Fitting an antibody Fv to a PilZ domain

How can a binder cover oily side chains without stranding the charged and polar groups between them? That is the problem posed by this site on a PilZ domain-containing protein from Sphingomonadaceae, where strands, loops and a short stretch of helix present a mixed surface. The structures and binding effects described here are computed predictions, not experimental findings.

Target sequence: MATASYGLTEQVAAAERRRAERREVALDTLMADREGRTFAVRILNLSGAGFMAQSEWPLCERAPVRVDIPTIGWLRAEIVWVLGDRVGGNFREPIDAEAFATFVKVFGEHPRG

Starting Fv: VH: QVQLVQSGAEVKKPGASVKVSCKASGYNIIRDSFHWVRQAPGQRPEWMGWIYAYRGTTKYSQKFQDRVNLTRDTSASTVFMELINLRFEDTAIYYCIRYFSYDPWGQGTLVTVSS VL: EIVLTQSPLSLPVTLGQPASISCRSSQDLTASNGVTYLNWFQQRPGQSPRRLIYKASNRASGVPDRFSGSGSGTDFTLRISRVEAEDIGVYYCMQNLQEPLTFGQGTRLEIK

In silico complex, binder last:
């Protein structure tokens, strides 16, 4: 199937891939804001396309950030929504599927009491 | 539940250093970050800094940045606070704290600086 | 750095009666996201502090509902609706809007 000819089907498939790849991780990591200020966040779930996190520091919608994902490195992202101390963000470039699988193998599904 | 168990009380002379350990039980600390706070007798608690265990990245309060060193040993699930060039006013209970939700706190480690 | 000032510093109370503790901040603790970064901690004699209230008014898990927090901007109150013997200890407000994290002086709650 050529890329141009699958618009609607690809939209549905892409949405399903994002949902299907979302993994609960409960992992502290680092985030940097536009000014380079670095702080800890707790990633609550993660997919190749985005994340939900808990932040003890204020964040705003549409804020550009960088997020350090263990085994992958610093990734550029944008905050999409803020609700209390919870934030959702999208990566500017999707994480490579092999890299995401490696991350999940090391950090995925670890219970925290 | 996560439990933070700190090393025992210490008595030190001025000018010495102390290294307090904080061992996490129930999971591997690479998923967490930890604050350190101290409380001197009759004083309000003071924040000293935090450490992100996976990378060992730290941030220090300006008051302590020249004398405190936060480290970790991920294989032992332990974080450490070292304070050098101790003074009498460093006598306090030192606590490690899980970064998010500020819960749990370690049981505290009394460091007494006396001649 | 943000200064927190508690009053009273010592609060004798009668069991079964209400108690209120005030915390005043040197600056507004509400961020642009609408969240207020004010916490209340309880430290019972001989124990580590435990968090009672976060975000000015939310009870932490396992905290009895006789504890409540209120206030906004720079003025905050911790209220105990009916004091019990186990509530003896020192109460601290703490802000986590910005580093350094700072605490109030503490309010010692004592039974008359």
């Amino acid at each position: 199937m050529a890329t141009a000819s699958y618009g609607l089907t690809e939209q549905v498939a892409a949405a399903e891939r994002r949902r299907a790849e979302r993994r609960e991780v409960a992992l502290d990591t680092l985030m940097a804001d536009r000014e380079g200020r670095t702080f800890a966040v707790r990633i609550l779930n993660l997919s190749g396309a985005g994340f939900m996190a808990q932040s003890e520091w204020p964040l705003c919608e549409r804020a550009p950030v960088r997020v350090d994902i263990p085994t992958i490195g610093w990734l550029r992202a944008e905050i999409v929504w803020v609700l209390g101390d919870r934030v959702g963000g999208n990566f500017r470039e999707p994480i490579d599927a092999e890299a995401f699988a490696t991350f999940v193998k090391v950090f995925g599904e670890h219970p925290r009491g | 539940q996560v439990q933070l168990v700190q090393s025992g009380a210490e008595v030190k002379k001025p000018g010495a250093s102390v290294k307090v350990s904080c061992k996490a039980s129930g999971y591997n600390i690479i998923r967490d970050s930890f604050h350190w706070v101290r409380q001197a007798p009759g004083q309000r608690p003071e924040w000293m800094g935090w450490i992100y265990a996976y990378r060992g990245t730290t941030k220090y309060s300006q008051k302590f940045q020249d004398r405190v060193n936060l480290t970790r040993d991920t294989s032992a699930s332990t974080v450490f606070m070292e304070l050098i060039n101790l003074r009498f006013e460093d006598t306090a209970i030192y606590y490690c704290i899980r970064y998010f939700s500020y819960d749990p706190w370690g049981q505290g480690t009394l460091v007494t600086v006396s001649s | 750095e943000i200064v927190l000032t508690q009053s009273p510093l010592s609060l004798p109370v009668t069991l079964g009666q209400p108690a209120s503790i005030s915390c005043r901040s040197s600056q507004d603790l509400t961020a642009s996201n609408g969240v207020t970064y004010l916490n209340w901690f309880q430290q019972r004699p001989g124990q580590s502090p435990r968090r009672l209230i976060y975000k000015a008014s939310n009870r932490a898990s396992g905290v009895p509902d006789r504890f409540s927090g209120s206030g906004s901007g720079t003025d905050f109150t911790l209220r105990i609706s009916r004091v019990e013997a186990e509530d003896i200890g020192v109460y601290y407000c703490m802000q986590n809007l910005q580093e350094p994290l700072t605490f109030g002086q503490g309010t010692r709650l004592e039974i008359k």

Numbering runs sequentially along each chain and follows no antibody scheme. Binder residues are marked VH or VL, and unmarked residues belong to the target. Each round is compared with the template, the best design so far, which is initially the starting Fv.

Problem 1. Rank VH Y54A against the template: which should bind more strongly?

Solution. The template is predicted to. In CDR-H2, VH Tyr54 lies against Pro70 and Phe107, whereas alanine keeps no stable contact. Removing the ring probably uncovers this nonpolar patch.

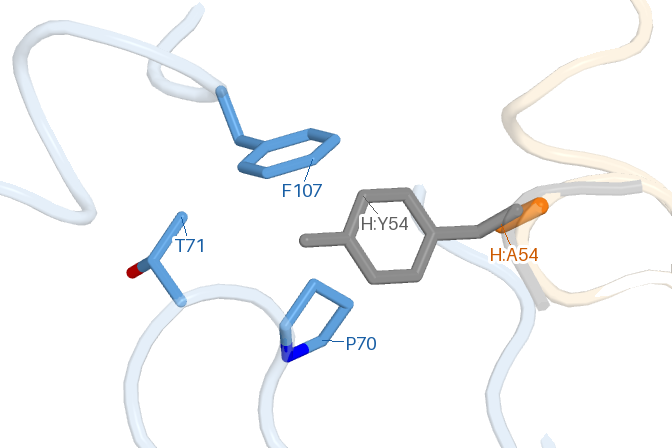
VH Y54A near Pro70, Thr71 and Phe107, with the old side chain gray, the new one orange and target residues blue. The close-ups each come from a single predicted structure, whose polar contacts are dashed; the text counts only contacts that most of the models share.

Problem 2. Does VH S33Y make a better binder?

Solution. No, it is predicted to make a far worse one. VH Ser33, in CDR-H1, hydrogen-bonds to Asp28 through both backbone and side chain. With tyrosine, the complex cannot be placed reliably. The ring may simply be too large for this spot.

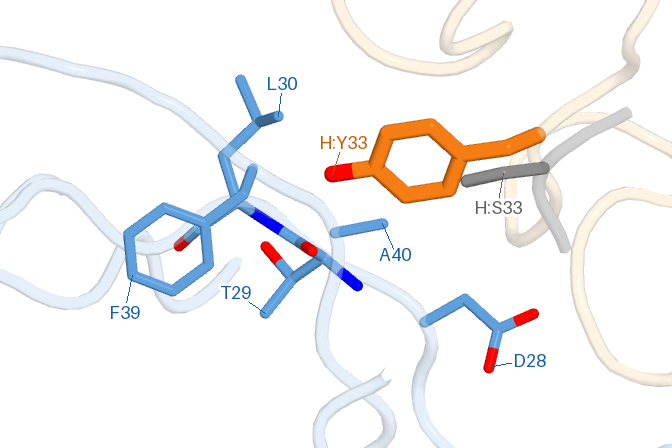
VH S33Y with Asp28, Thr29, Leu30, Phe39 and Ala40.

Problem 3. What does VH I30G do to binding?

Solution. Nothing, or nearly so, in the prediction. VH Ile30 of CDR-H1 touches Phe107, and glycine gives that up. Hydrogen bonds from VH Arg31 to Phe107 and from VH Tyr52 to Thr29 also go, while VH Tyr99 gains one to the Ala40 backbone. The isoleucine seems dispensable, but the template stands.

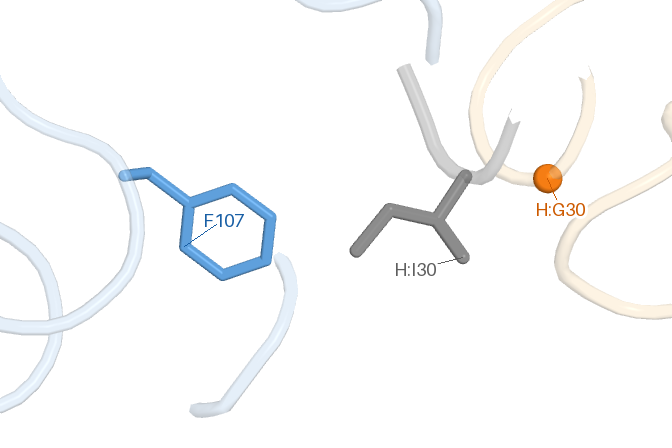
VH I30G beside Phe107.

Problem 4. Can you tell whether VH Y54K improves affinity?

Solution. Predicted affinity drops. Lysine still reaches Pro70 and Phe107, but a flexible, charged chain is probably a poorer cover for them than a flat ring.

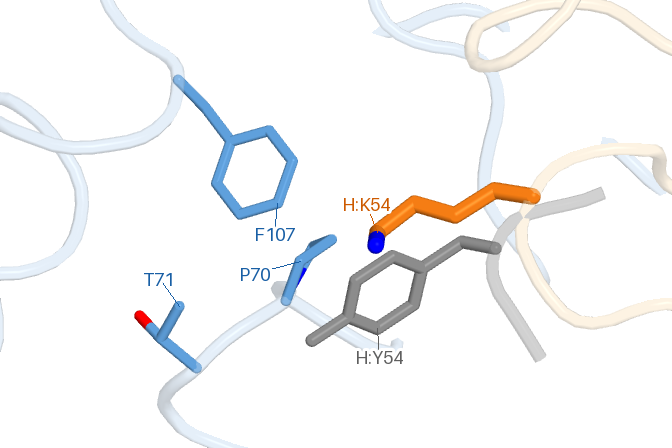
VH Y54K with Pro70, Thr71 and Phe107.

Problem 5. Would dropping VL V35Y from the panel mean missing a better binder?

Solution. Yes, predicted binding is far better, and this becomes the template. In CDR-L1, VL Val35 reaches only Gly84. Tyrosine extends across Val82, Leu83 and Gly84 and hydrogen-bonds to the Gly84 backbone. Glycine leaves room for a ring to approach closely, and the broader coverage plausibly explains the gain.

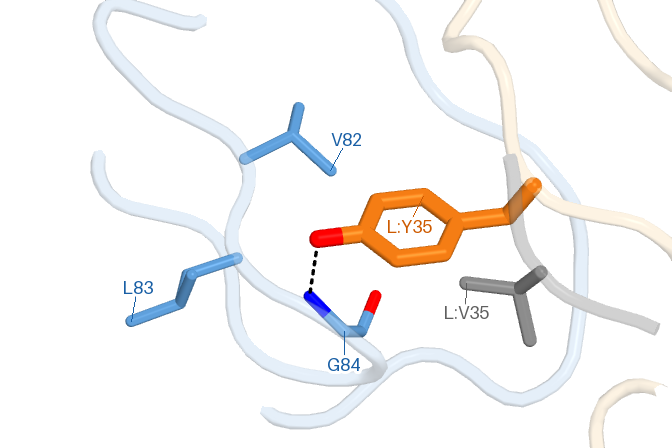
VL V35Y with Val82, Leu83 and Gly84.

Problem 6. Which should bind more strongly, VL N96R or the template?

Solution. The template comes out ahead in the prediction. VL Asn96, in CDR-L3, hydrogen-bonds to the Glu56 backbone. Arginine keeps that bond and leans on Glu56 but forms no salt bridge, and VH Tyr99 loses its bond to Ala40. A bulky charge without a partner may be the cost.

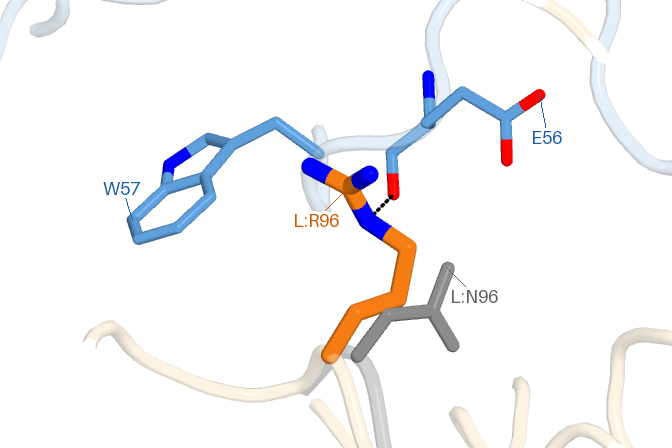
VL N96R near Glu56 and Trp57.

Problem 7. Is the Fv a better binder with VL S32H?

Solution. No, its predicted binding is about the same. Serine and histidine alike only graze Cys60, so this CDR-L1 position appears peripheral. The template stays.

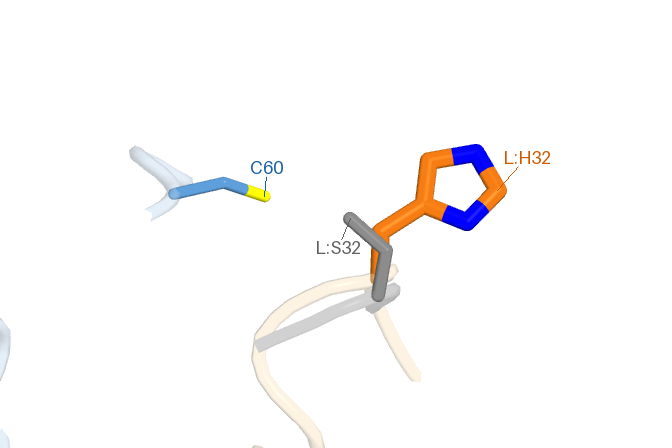
VL S32H beside Cys60.

Problem 8. Sum up the binding effect of VL N33Y.

Solution. Decline, according to the prediction. VL Asn33, also in CDR-L1, hydrogen-bonds to the Leu59 backbone. Tyrosine instead bonds to Glu61 and rests against it and Val82, while VH Tyr99 loses contact with Glu56. The original backbone bond may be worth more, though the contacts alone do not explain the loss.

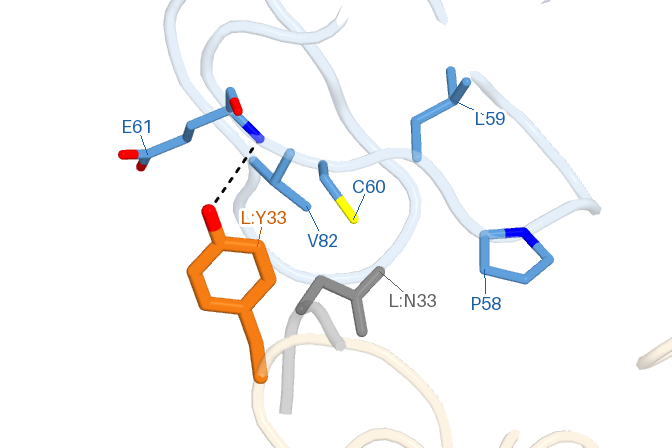
VL N33Y with Pro58, Leu59, Cys60, Glu61 and Val82.

Problem 9. Would you say that VH Y52I improves affinity?

Solution. Yes, predicted affinity improves, and the variant becomes the template. VH Tyr52, in CDR-H2, lies along Asp28, Thr29 and Leu30, hydrogen-bonding to Thr29 and the Asp28 backbone. Isoleucine gives up those bonds and nestles against Thr29, Leu30 and Ala40. Meanwhile VH Ser33 settles against Asp28, VH Arg31 reaches Ala26, and VH Lys59 bonds to the Thr38 backbone. A compact, branched side chain may let the surrounding residues fit more closely.

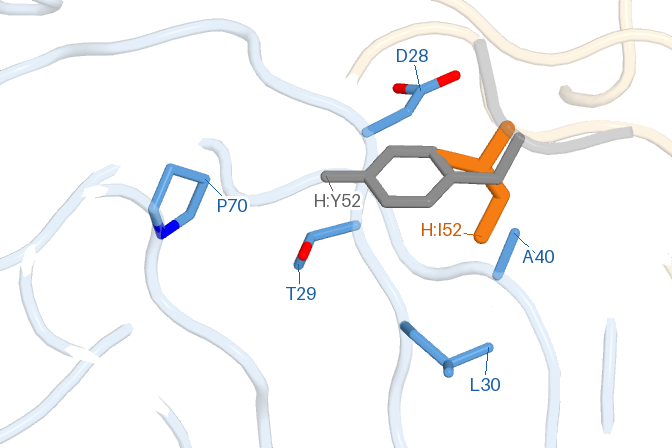
VH Y52I with Asp28, Thr29, Leu30, Ala40 and Pro70.

Problem 10. Would leaving out VL K55R cost us a better binder?

Solution. No, it is predicted to bind about as well as the template, which stays. Lysine and arginine at this CDR-L2 position both touch Gly84 and carry the same charge, and neither pairs with Asp85 in this setting.

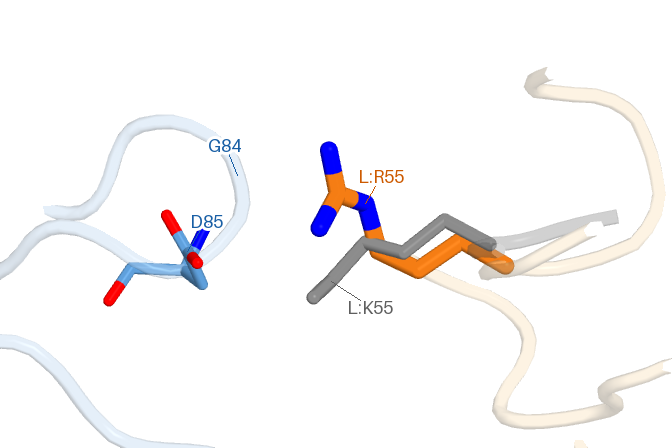
VL K55R near Gly84 and Asp85.

Problem 11. Rank the combination of VH F100Y, VL Y35H and VL E99W against the template.

Solution. The template is predicted to bind far more strongly. In CDR-H3, VH Phe100 spans Asp28, Ala40, Val41, Arg42, Gln54 and Glu56, but tyrosine retains only Gln54 and Glu56. VL His35 merely brushes Val82 and Gly84. VL Trp99, in CDR-L3, keeps the glutamate's contact with Trp57 and adds a bond to the Thr38 backbone. Lost coverage at VH 100 and VL 35 is a plausible cause, but no single substitution can be blamed.

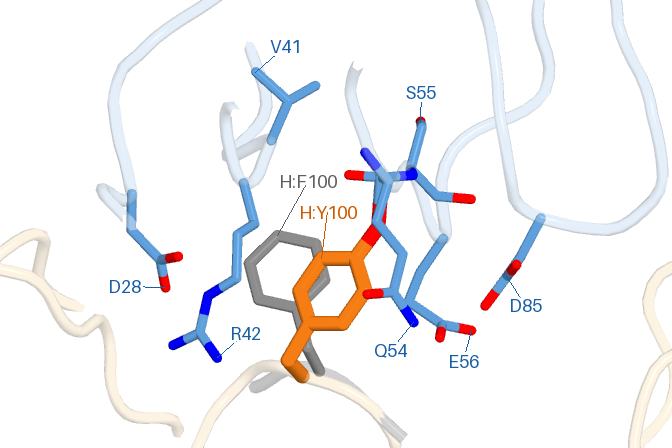
VH F100Y with Asp28, Val41, Arg42, Gln54 and Glu56.

Problem 12. Does VH Y54H give a better binder?

Solution. No, the two look equivalent in the prediction, and tyrosine stays. Histidine keeps Pro70 and loses Phe107, but touches Thr29 and hydrogen-bonds to it and the Asp28 backbone. Taken with the alanine and lysine results, this suggests that a ring suits the position, with polar bonds able to offset some lost coverage.

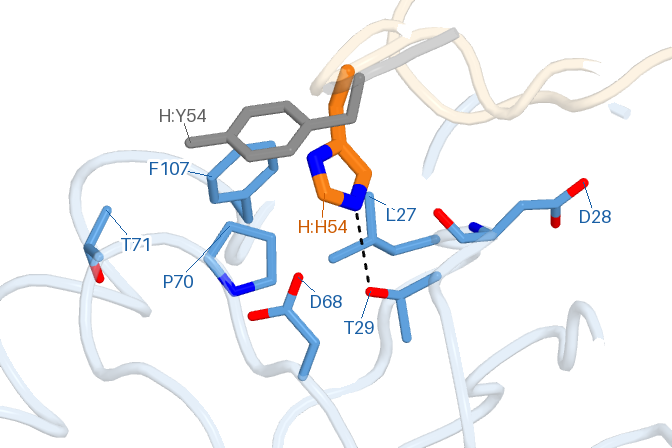
VH Y54H with Asp28, Thr29, Pro70 and Phe107.

Problem 13. Give a verdict on the binding effect of VL L97Y.

Solution. Negligible, as predicted. VL Leu97, in CDR-L3, skims Trp57 and Pro58, and tyrosine sits more firmly against Pro58. That contact seems to add little, so the template is unchanged.

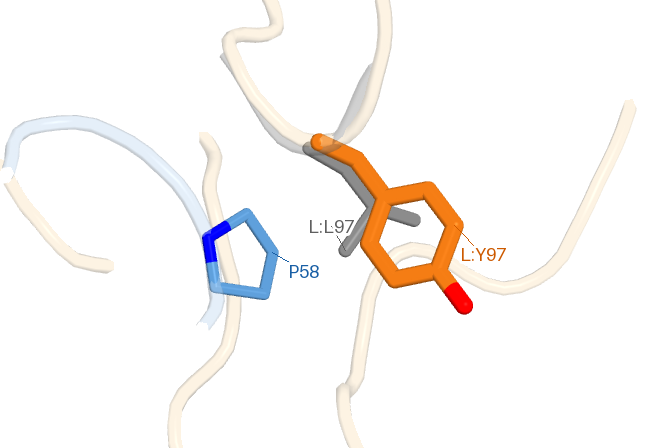
VL L97Y beside Pro58.

Problem 14. Can you tell whether VH D32Y, VH F100M and VL K55R together improve affinity?

Solution. Yes, predicted affinity rises, and all three enter the template. In CDR-H1, VH Asp32 forms a salt bridge with Arg42 but sits close to the like-charged Asp28. Tyrosine removes both the bridge and the repulsion, and lies against Arg42. VH Met100 keeps the phenylalanine's contacts except Glu56, and VL Arg55 still touches Gly84. Nearby, the VH Arg31 backbone bonds to Arg42, VH Ser101 bonds to Gln54, and VH Arg98 no longer crowds Arg42 with positive charge.

Since VL K55R alone makes little difference, the gain probably involves the VH substitutions, whose shares cannot be separated. Relief of charge repulsion and methionine's flexible fit are both plausible contributors.

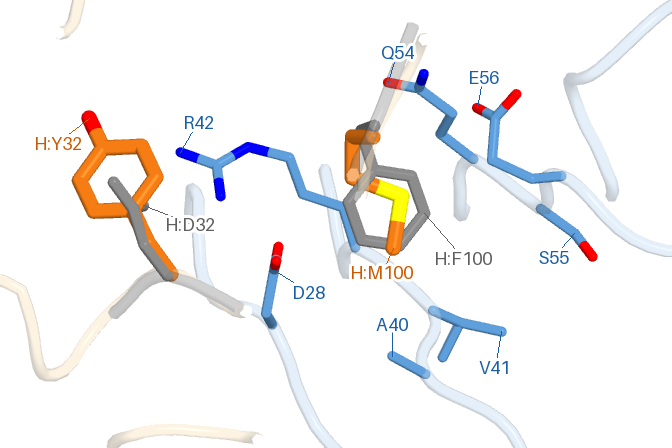
VH F100M and VH D32Y with Asp28, Ala40, Val41, Arg42, Gln54 and Glu56.

Problem 15. Would setting aside VL Y35F mean missing a better binder?

Solution. No, predicted binding is about equal, and tyrosine stays. Phenylalanine covers Val82, Leu83 and Gly84 without the hydrogen bond to Gly84. The ring, more than its hydroxyl, therefore seems to account for the advantage over valine.

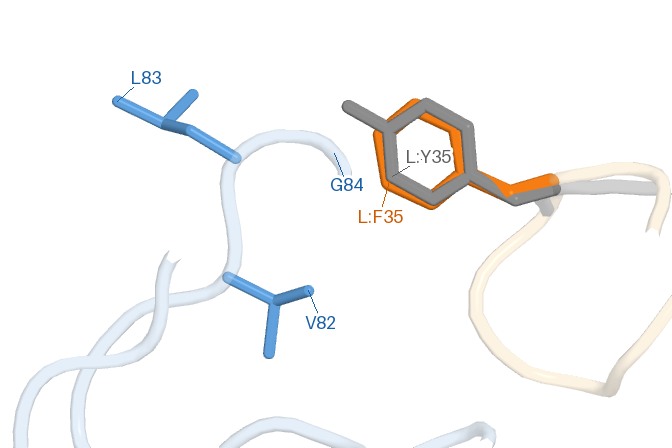
VL Y35F with Val82, Leu83 and Gly84.

The best design overall carries VH D32Y, Y52I and F100M with VL V35Y and K55R. It is predicted to bind far better than the starting Fv, and its interface is modelled with confidence.

Final Fv: VH: QVQLVQSGAEVKKPGASVKVSCKASGYNIIRYSFHWVRQAPGQRPEWMGWIIAYRGTTKYSQKFQDRVNLTRDTSASTVFMELINLRFEDTAIYYCIRYMSYDPWGQGTLVTVSS VL: EIVLTQSPLSLPVTLGQPASISCRSSQDLTASNGYTYLNWFQQRPGQSPRRLIYRASNRASGVPDRFSGSGSGTDFTLRISRVEAEDIGVYYCMQNLQEPLTFGQGTRLEIK

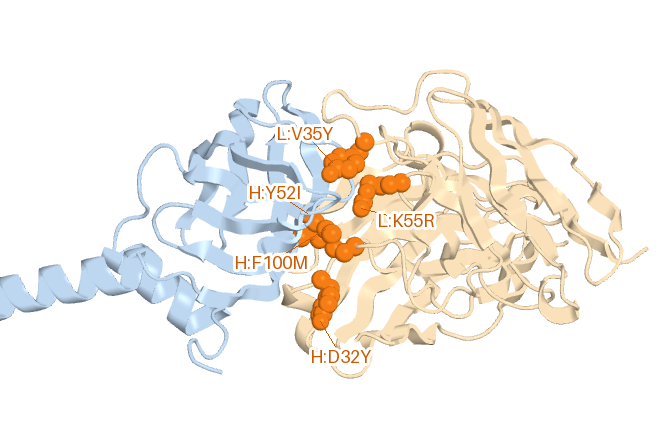
The final complex, with the target pale blue, the binder pale orange and side chains that differ from the start as orange spheres.

For this target, the predictions favor well-fitted nonpolar coverage alongside small hydrogen-bonding residues. VL 35 wants tyrosine or phenylalanine over Val82 to Gly84, VH 52 a compact hydrophobe against Leu30 and Ala40, and VH 54 a ring beside Pro70. Methionine at VH 100 and tyrosine at VH 32 suit the region around Arg42, though they are tested only together. Serine at VH 33 is worth keeping for Asp28, as are the asparagines at VL 33 and VL 96 for the Leu59 and Glu56 backbones.

The predictions discourage bulky replacements at those small polar positions, alanine or lysine at VH 54, and the combination of VH F100Y, VL Y35H and VL E99W. The substitutions tried singly at VH 30, VL 32, VL 55 and VL 97 offer little either way.